How does a nanobody grip a helical surface where greasy side chains lie among charged and polar ones? It must cover the hydrocarbon without leaving buried charges unpartnered. That is the problem posed by this site on a DUF6388 family protein from Pantoea eucalypti. Every structure and outcome here comes from computation, and none from experiment.

The target sequence: MTKKELNYIELGIEEFKKHHPSLVEGLASRAKNEADSLGLGVQEYHEHLILNAYTDKLSKEGIQNILEYHVTKYEKNPVRAREVITEYHKGQADALGMSWEEYKILNRF

The starting nanobody: QVQLVESGGGLVQAEGSLRLSCLVSGDNFETSILGWYRQAPGKQREFVARIRFLGITNYADSVRGRFTISKDNSKKTLYLQMGSLQPEDTAVYYCRLIDGPEYWGQGTQVTVSS

Folding the sequences together gives this model.
Amino acid sequence: MTKKELNYIELGIEEFKKHHPSLVEGLASRAKNEADSLGLGVQEYHEHLILNAYTDKLSKEGIQNILEYHVTKYEKNPVRAREVITEYHKGQADALGMSWEEYKILNRF
Amino acid sequence: QVQLVESGGGLVQAEGSLRLSCLVSGDNFETSILGWYRQAPGKQREFVARIRFLGITNYADSVRGRFTISKDNSKKTLYLQMGSLQPEDTAVYYCRLIDGPEYWGQGTQVTVSS
């Protein structure tokens, strides 16, 4: 994901953290206790644990495409939202070594 | 129980390239922190690169710009693309589920000749 795409997801993460302060604090304690033995920074591991908890919540709510959900939620301009989503999928096609036309057919885009 | 199978090592000349693969069995591949480590003869095992959920990567300074970590979630396979290889990169390379149980397989040998 690009930095621009991650920014949309970060908005959702920050909203999640505001609404779940006890969970965030508990995961901070876990990260403090575990990060060194894993060779990770404490803040890095804490962020990882929060992200996993947030995406698990989204999965349970039936959200399958994380980027599309966040772009749709936070980008007010629908033309720009479609452009961001299209650019993401073109990047995915390139990473998979697919033509854009082949990718569109397989992913019903 | 997680199992890790490294492959793709070999003998290569300096400035050459190799791509390592790691097949990971387990249910948490996509959301886990996955990494590569290496151990040269007579040295301690050292961190090389890691990738975590959403494709966020981190590299040891010695390999930054030369190595690229990636994964294919559908194949549960972790990759290490190694370019501009030097004799100092000679080591056994291991993959690992960093946020999972500690397990070290046999690894895959990379030998870089001058």

Numbering runs sequentially along each chain, without an antibody scheme. Each variant is compared with the parent sequence, the best design so far.

## Position 98

Would the isoleucine 98 to leucine variant bind the target more weakly than the parent sequence, or more strongly? More weakly, the prediction says. In the nanobody's CDR3 loop, Ile98 rests against target Leu38 and Leu40, whereas the variant finds no reliable placement. The two side chains are isomers, so perhaps the position of the branch matters. Isoleucine stays.

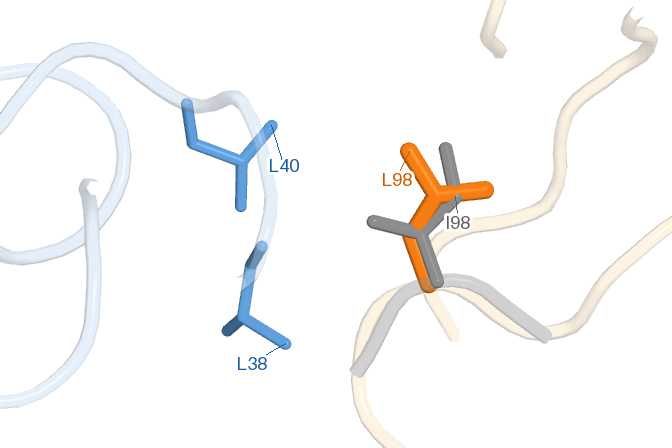
Isoleucine 98 to leucine, overlaid on the parent's pose by target Leu38 and Leu40, with the old side chain gray, the new orange and target residues blue. Each close-up shows one of several predicted models, with close polar atoms joined by dashes; the text goes by what most predictions agree on, which may be fewer bonds.

## Position 50

Hypothetically, would arginine 50 to asparagine make binding worse or better? Worse, by prediction. Arg50, in CDR2, lies against target Leu40 and forms a salt bridge with target Glu44. Short, neutral asparagine is poorly suited to either job, and the model cannot settle on a complex. Arginine stays.

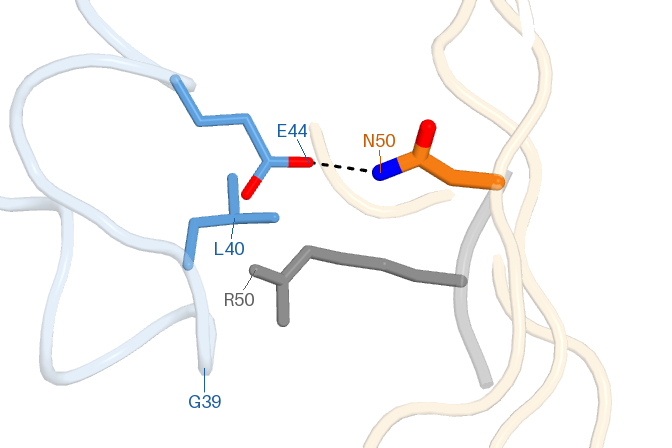
Arginine 50 to asparagine, with target Gly39, Leu40 and Glu44.

## Position 31

In the computational model, does threonine 31 to phenylalanine tighten or loosen the complex? It tightens it. Thr31, in CDR1, only grazes target His48 and Asn52, but the ring reaches target Leu51, Thr55 and Ile66, probably burying more nonpolar surface.

The nanobody also shifts. Its Glu30 meets target Met1, its Arg52 adds a salt bridge to target Glu44, and its Phe53 trades target Thr55 for Leu6, while its Leu54 leaves target Ile9 and Leu51. This variant becomes the parent sequence.

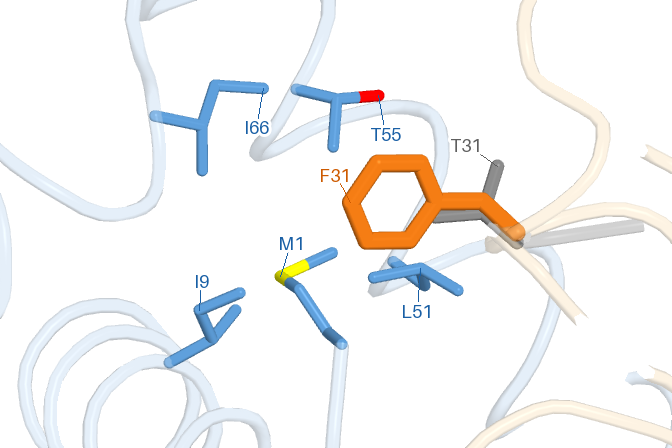
Threonine 31 to phenylalanine in the new pose, with target Met1, Ile9, Leu51, Thr55 and Ile66.

## Position 100

Would the glycine 100 to lysine variant bind more weakly or more strongly? More strongly, the model suggests. Neither residue holds a steady contact from this CDR3 position, although neighboring Pro101 now leans on target Leu38. Replacing flexible glycine may steady the loop, but the contacts leave the cause open. Lys100 is carried forward.

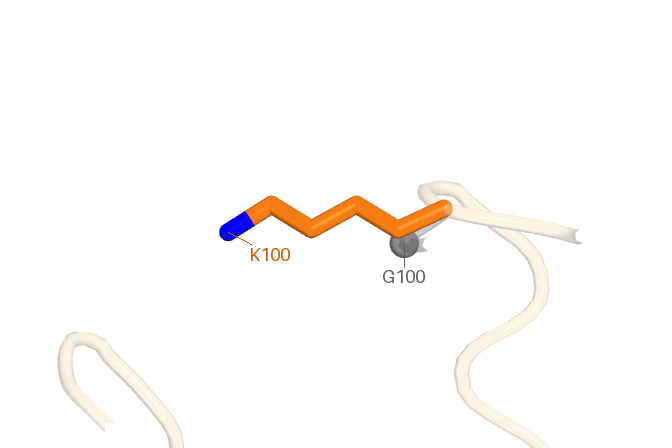
Glycine 100 to lysine, with no target residue near enough to draw.

## Positions 53 and 55

What would phenylalanine 53 to tyrosine, together with glycine 55 to valine, do to binding? It is predicted to be much worse. In the parent's CDR2, Phe53 nestles among target Leu6, Ile9, Ile13 and Leu51, while Gly55 has no lasting partner. The variant has no dependable fit. A hydroxyl may be unwelcome in that greasy cluster, or valine may strain the loop; the pair cannot tell us which. Both are discarded.

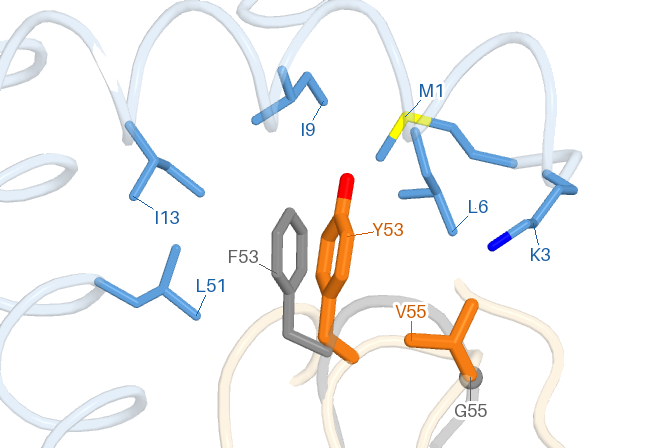
Phenylalanine 53 to tyrosine and glycine 55 to valine, overlaid on the parent's pose near target Leu6, Ile9, Ile13 and Leu51.

## Position 53

Does phenylalanine 53 to isoleucine tighten or loosen the modelled complex? It loosens it greatly. No clear binding arrangement replaces the ring's contacts with the target's hydrophobic cluster. Isoleucine is greasy too, so the site seems to ask for size and shape as well. Phe53 stays.

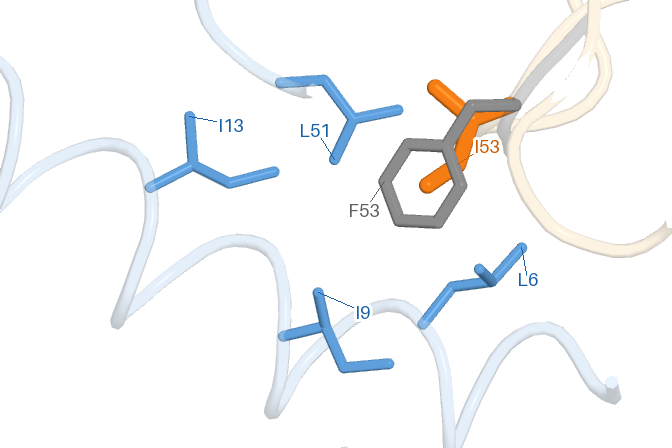
Phenylalanine 53 to isoleucine, with target Leu6, Ile9, Ile13 and Leu51.

## Positions 53 and 99

Would a variant with phenylalanine 53 to valine and aspartate 99 to glutamine bind more weakly or more strongly? Far more weakly, in the prediction. Of the ring's partners, Val53 keeps only target Leu51. Asp99, in CDR3, lies against target His48 and hydrogen-bonds to it, whereas Gln99 merely brushes target Leu38.

The nanobody moves, gaining CDR3 contacts with target Ser37 and Leu38 but losing CDR2 packing against target Glu10 and Glu44. Either mutation could be responsible, and neither is kept.

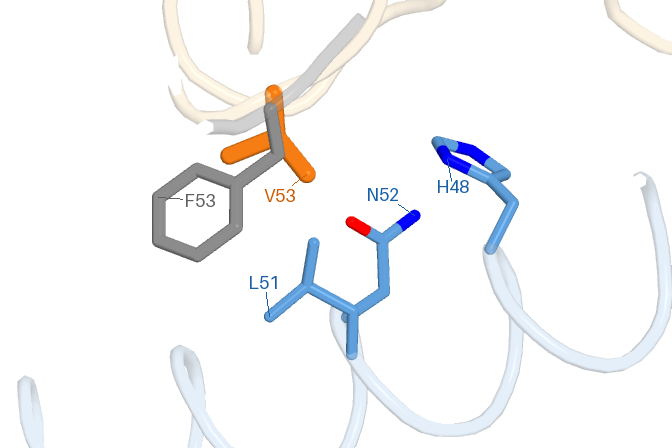
Phenylalanine 53 to valine in the shifted pose, with target His48, Leu51 and Asn52.

## Positions 30 and 54

Hypothetically, would glutamate 30 to methionine with leucine 54 to glycine make binding worse or better? Better, as computed. Met30, in CDR1, touches target Met1 as glutamate did, but without a charge. Gly54, in CDR2, nearly gives up leucine's contacts with target Leu6 and Glu10. In the nanobody's framework, Ser74 gains a hydrogen bond to target Gln92, and Lys75 meets target Ala95. We cannot divide the credit, and both mutations enter the parent sequence.

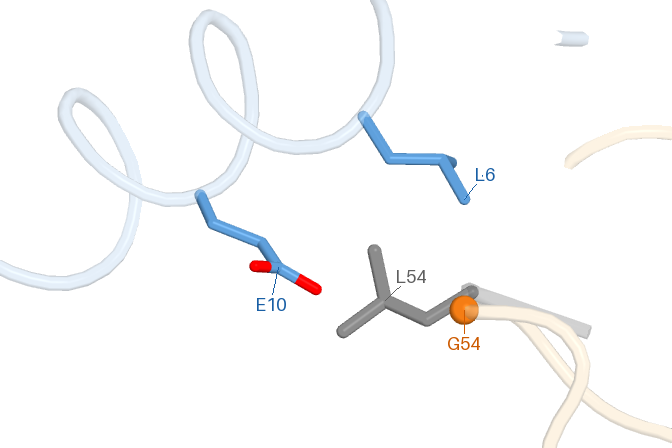
Leucine 54 to glycine, with target Leu6 and Glu10.

## Position 99

In the model, does aspartate 99 to glutamate tighten or loosen the complex? Neither; it is about the same. The longer acid loses the hydrogen bond to target His48 and just skims target Leu38. New hydrogen bonds may compensate: the nanobody's Phe31 backbone to target His48, its Arg96 to the backbone of target Leu38, and its Lys100 to target Ser37. Asp99 stays.

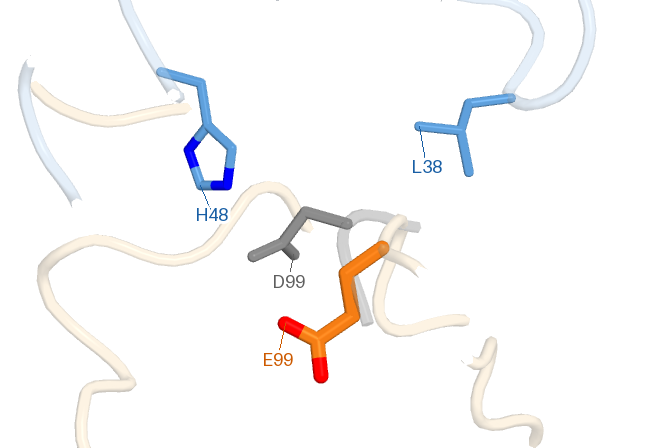
Aspartate 99 to glutamate, with target Leu38 and His48.

## Position 53 again

Would the phenylalanine 53 to valine variant, with no second mutation, bind more weakly or more strongly? Much more weakly, we predict. Valine again holds only target Leu51, abandoning Leu6, Ile9 and Ile13. The nanobody's Phe31 picks up target Ile9, but its Ser74 loses target Gln92. Valine alone is thus enough for a large loss, probably because it underfills the site. The ring remains.

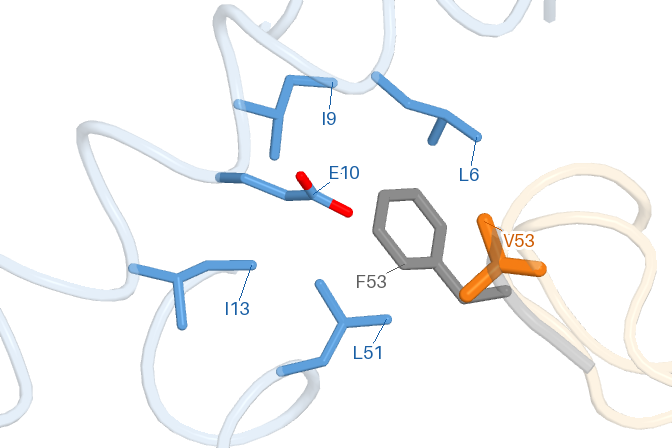
Phenylalanine 53 to valine, with target Leu6, Ile9, Glu10, Ile13 and Leu51.

## Position 50 again

In the current parent sequence, would arginine 50 to asparagine make binding worse or better? Much worse, by computation. Arg50 now hydrogen-bonds to the backbone of target Gly39, besides engaging Leu40 and Glu44. Asparagine hardly reaches the latter two, and the nanobody's Ser74 again loses its bond. Length and charge both seem useful, so arginine is retained.

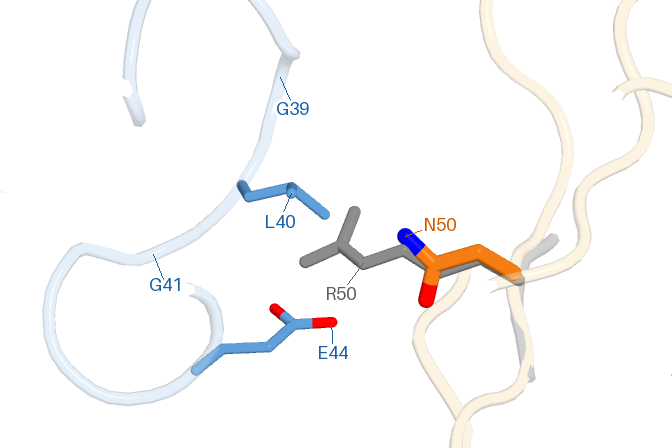
Arginine 50 to asparagine, with target Gly39, Leu40, Gly41 and Glu44.

## Position 52

Does arginine 52 to alanine tighten or loosen the computed complex? It loosens it sharply. From CDR2, Arg52 lies along target Glu44 and forms salt bridges with both Glu44 and Glu47. Alanine keeps no steady contact, presumably leaving those acids short of a positive partner. Arg52 stays.

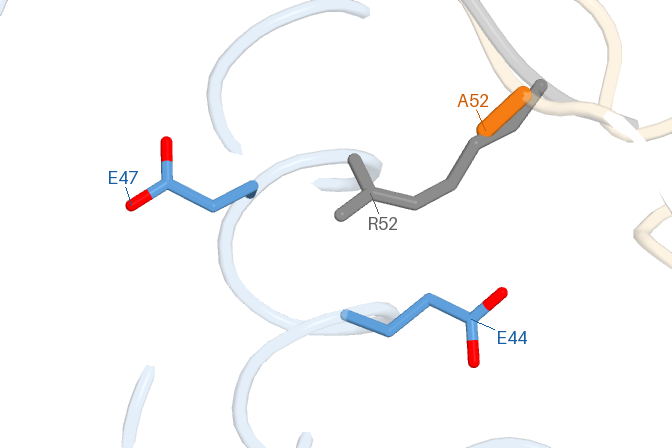
Arginine 52 to alanine, with target Glu44 and Glu47.

## Positions 33 and 54

Would a variant with isoleucine 33 to histidine and glycine 54 to phenylalanine bind more weakly or more strongly? Far more weakly, the model indicates. Ile33, in CDR1, sits against target Leu40 and His48, while Gly54 scarcely meets target Leu6 and Glu10. With both replaced, no trustworthy complex emerges. Either ring might crowd the interface, and both are dropped.

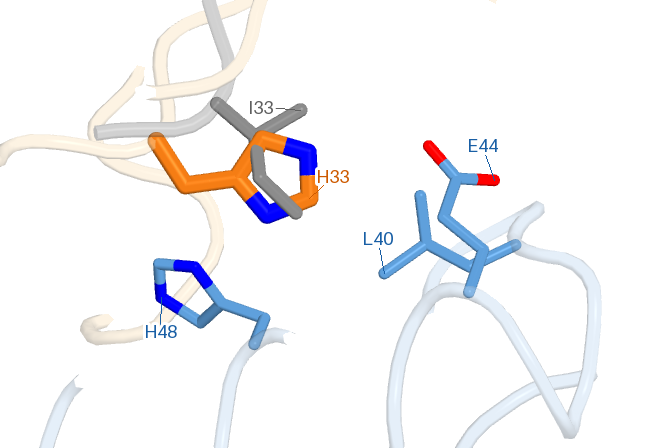
Isoleucine 33 to histidine, with target Leu40, Glu44 and His48.

## Position 99 again

Hypothetically, would aspartate 99 to threonine make binding worse or better? Neither, as predicted. Threonine gives up the hydrogen bond and only grazes target His48 and Leu38. As with glutamate, the nanobody's Arg96 and Lys100 form bonds to target Leu38 and Ser37, and Lys100 now also rests on Leu38. The loop seems able to trade one set of contacts for another. The parent sequence is unchanged.

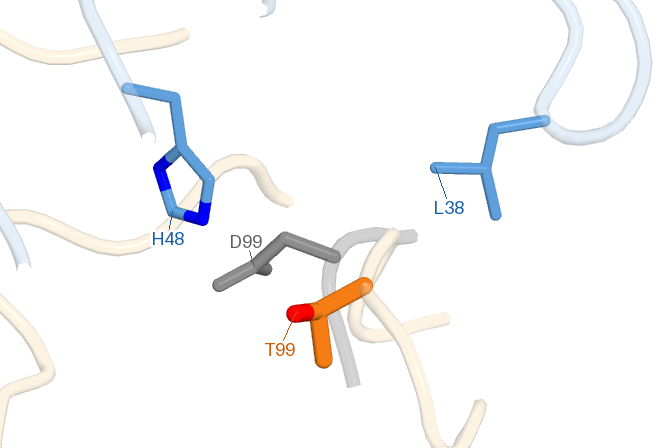
Aspartate 99 to threonine, with target Leu38 and His48.

## Positions 33 and 53

In the model, do isoleucine 33 to phenylalanine and phenylalanine 53 to serine together tighten or loosen the complex? They loosen it greatly. Both original residues make nonpolar contacts, and without them the nanobody has no settled position. Small, polar serine probably cannot fill the target's hydrophobic cluster, so we learn little about Phe33 itself. Neither is kept.

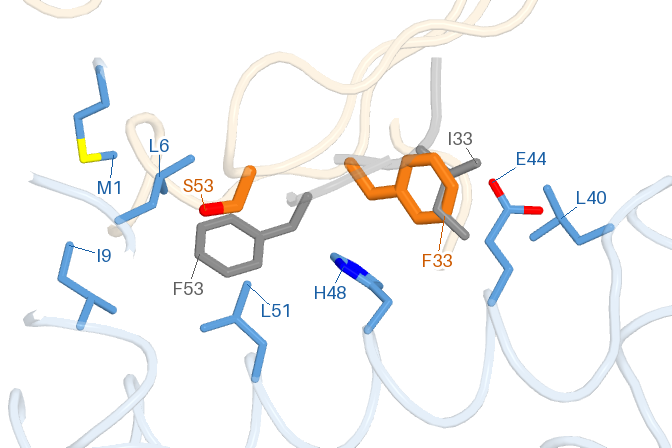
Isoleucine 33 to phenylalanine and phenylalanine 53 to serine, with target Leu6, Ile9, Leu40, His48 and Leu51.

## Position 32

Would the serine 32 to arginine variant bind more weakly or more strongly? More strongly, by prediction. Either residue, here in CDR1, makes only glancing contact with target His48, so the benefit looks indirect. The nanobody's Asp99 gains a hydrogen bond to target Asn52 while losing its packing on His48. Its Arg96 bonds to the backbone of target Leu38, and its Lys100 meets target Glu34. Arg32 is kept.

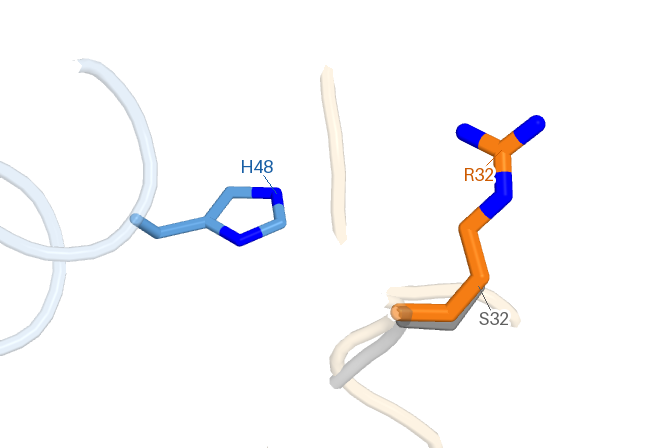
Serine 32 to arginine, with target His48.

## What the target asks for

That last variant is the best overall, predicted to bind far better than the start. It carries Met30, Phe31, Arg32, Gly54 and Lys100.

The final sequence: QVQLVESGGGLVQAEGSLRLSCLVSGDNFMFRILGWYRQAPGKQREFVARIRFGGITNYADSVRGRFTISKDNSKKTLYLQMGSLQPEDTAVYYCRLIDKPEYWGQGTQVTVSS

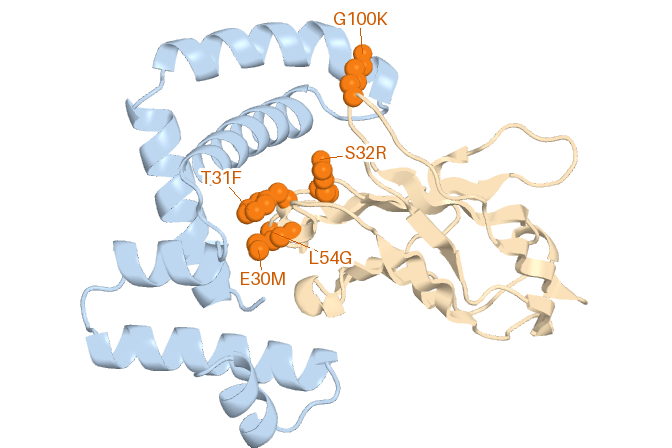
The final complex, with the target pale blue, the nanobody pale orange and the mutated side chains as orange spheres.

So what do the predictions favor? They favor phenylalanines at nanobody positions 31 and 53, covering the patch formed by target Leu6, Ile9, Ile13, Leu51, Thr55 and Ile66. They also favor long, positive arginines at nanobody positions 50 and 52, facing target Glu44 and Glu47.

Around target Leu40, the modelled interface uses nanobody Ile33 and Ile98, though position 33 is never changed alone. Met30 and Gly54 are supported only as a pair, while Arg32 and Lys100 seem to help indirectly. Position 99 tolerates glutamate or threonine.

The predictions argue against smaller side chains at 53, short neutral ones at 50 or 52, and even the modest switch to leucine at 98.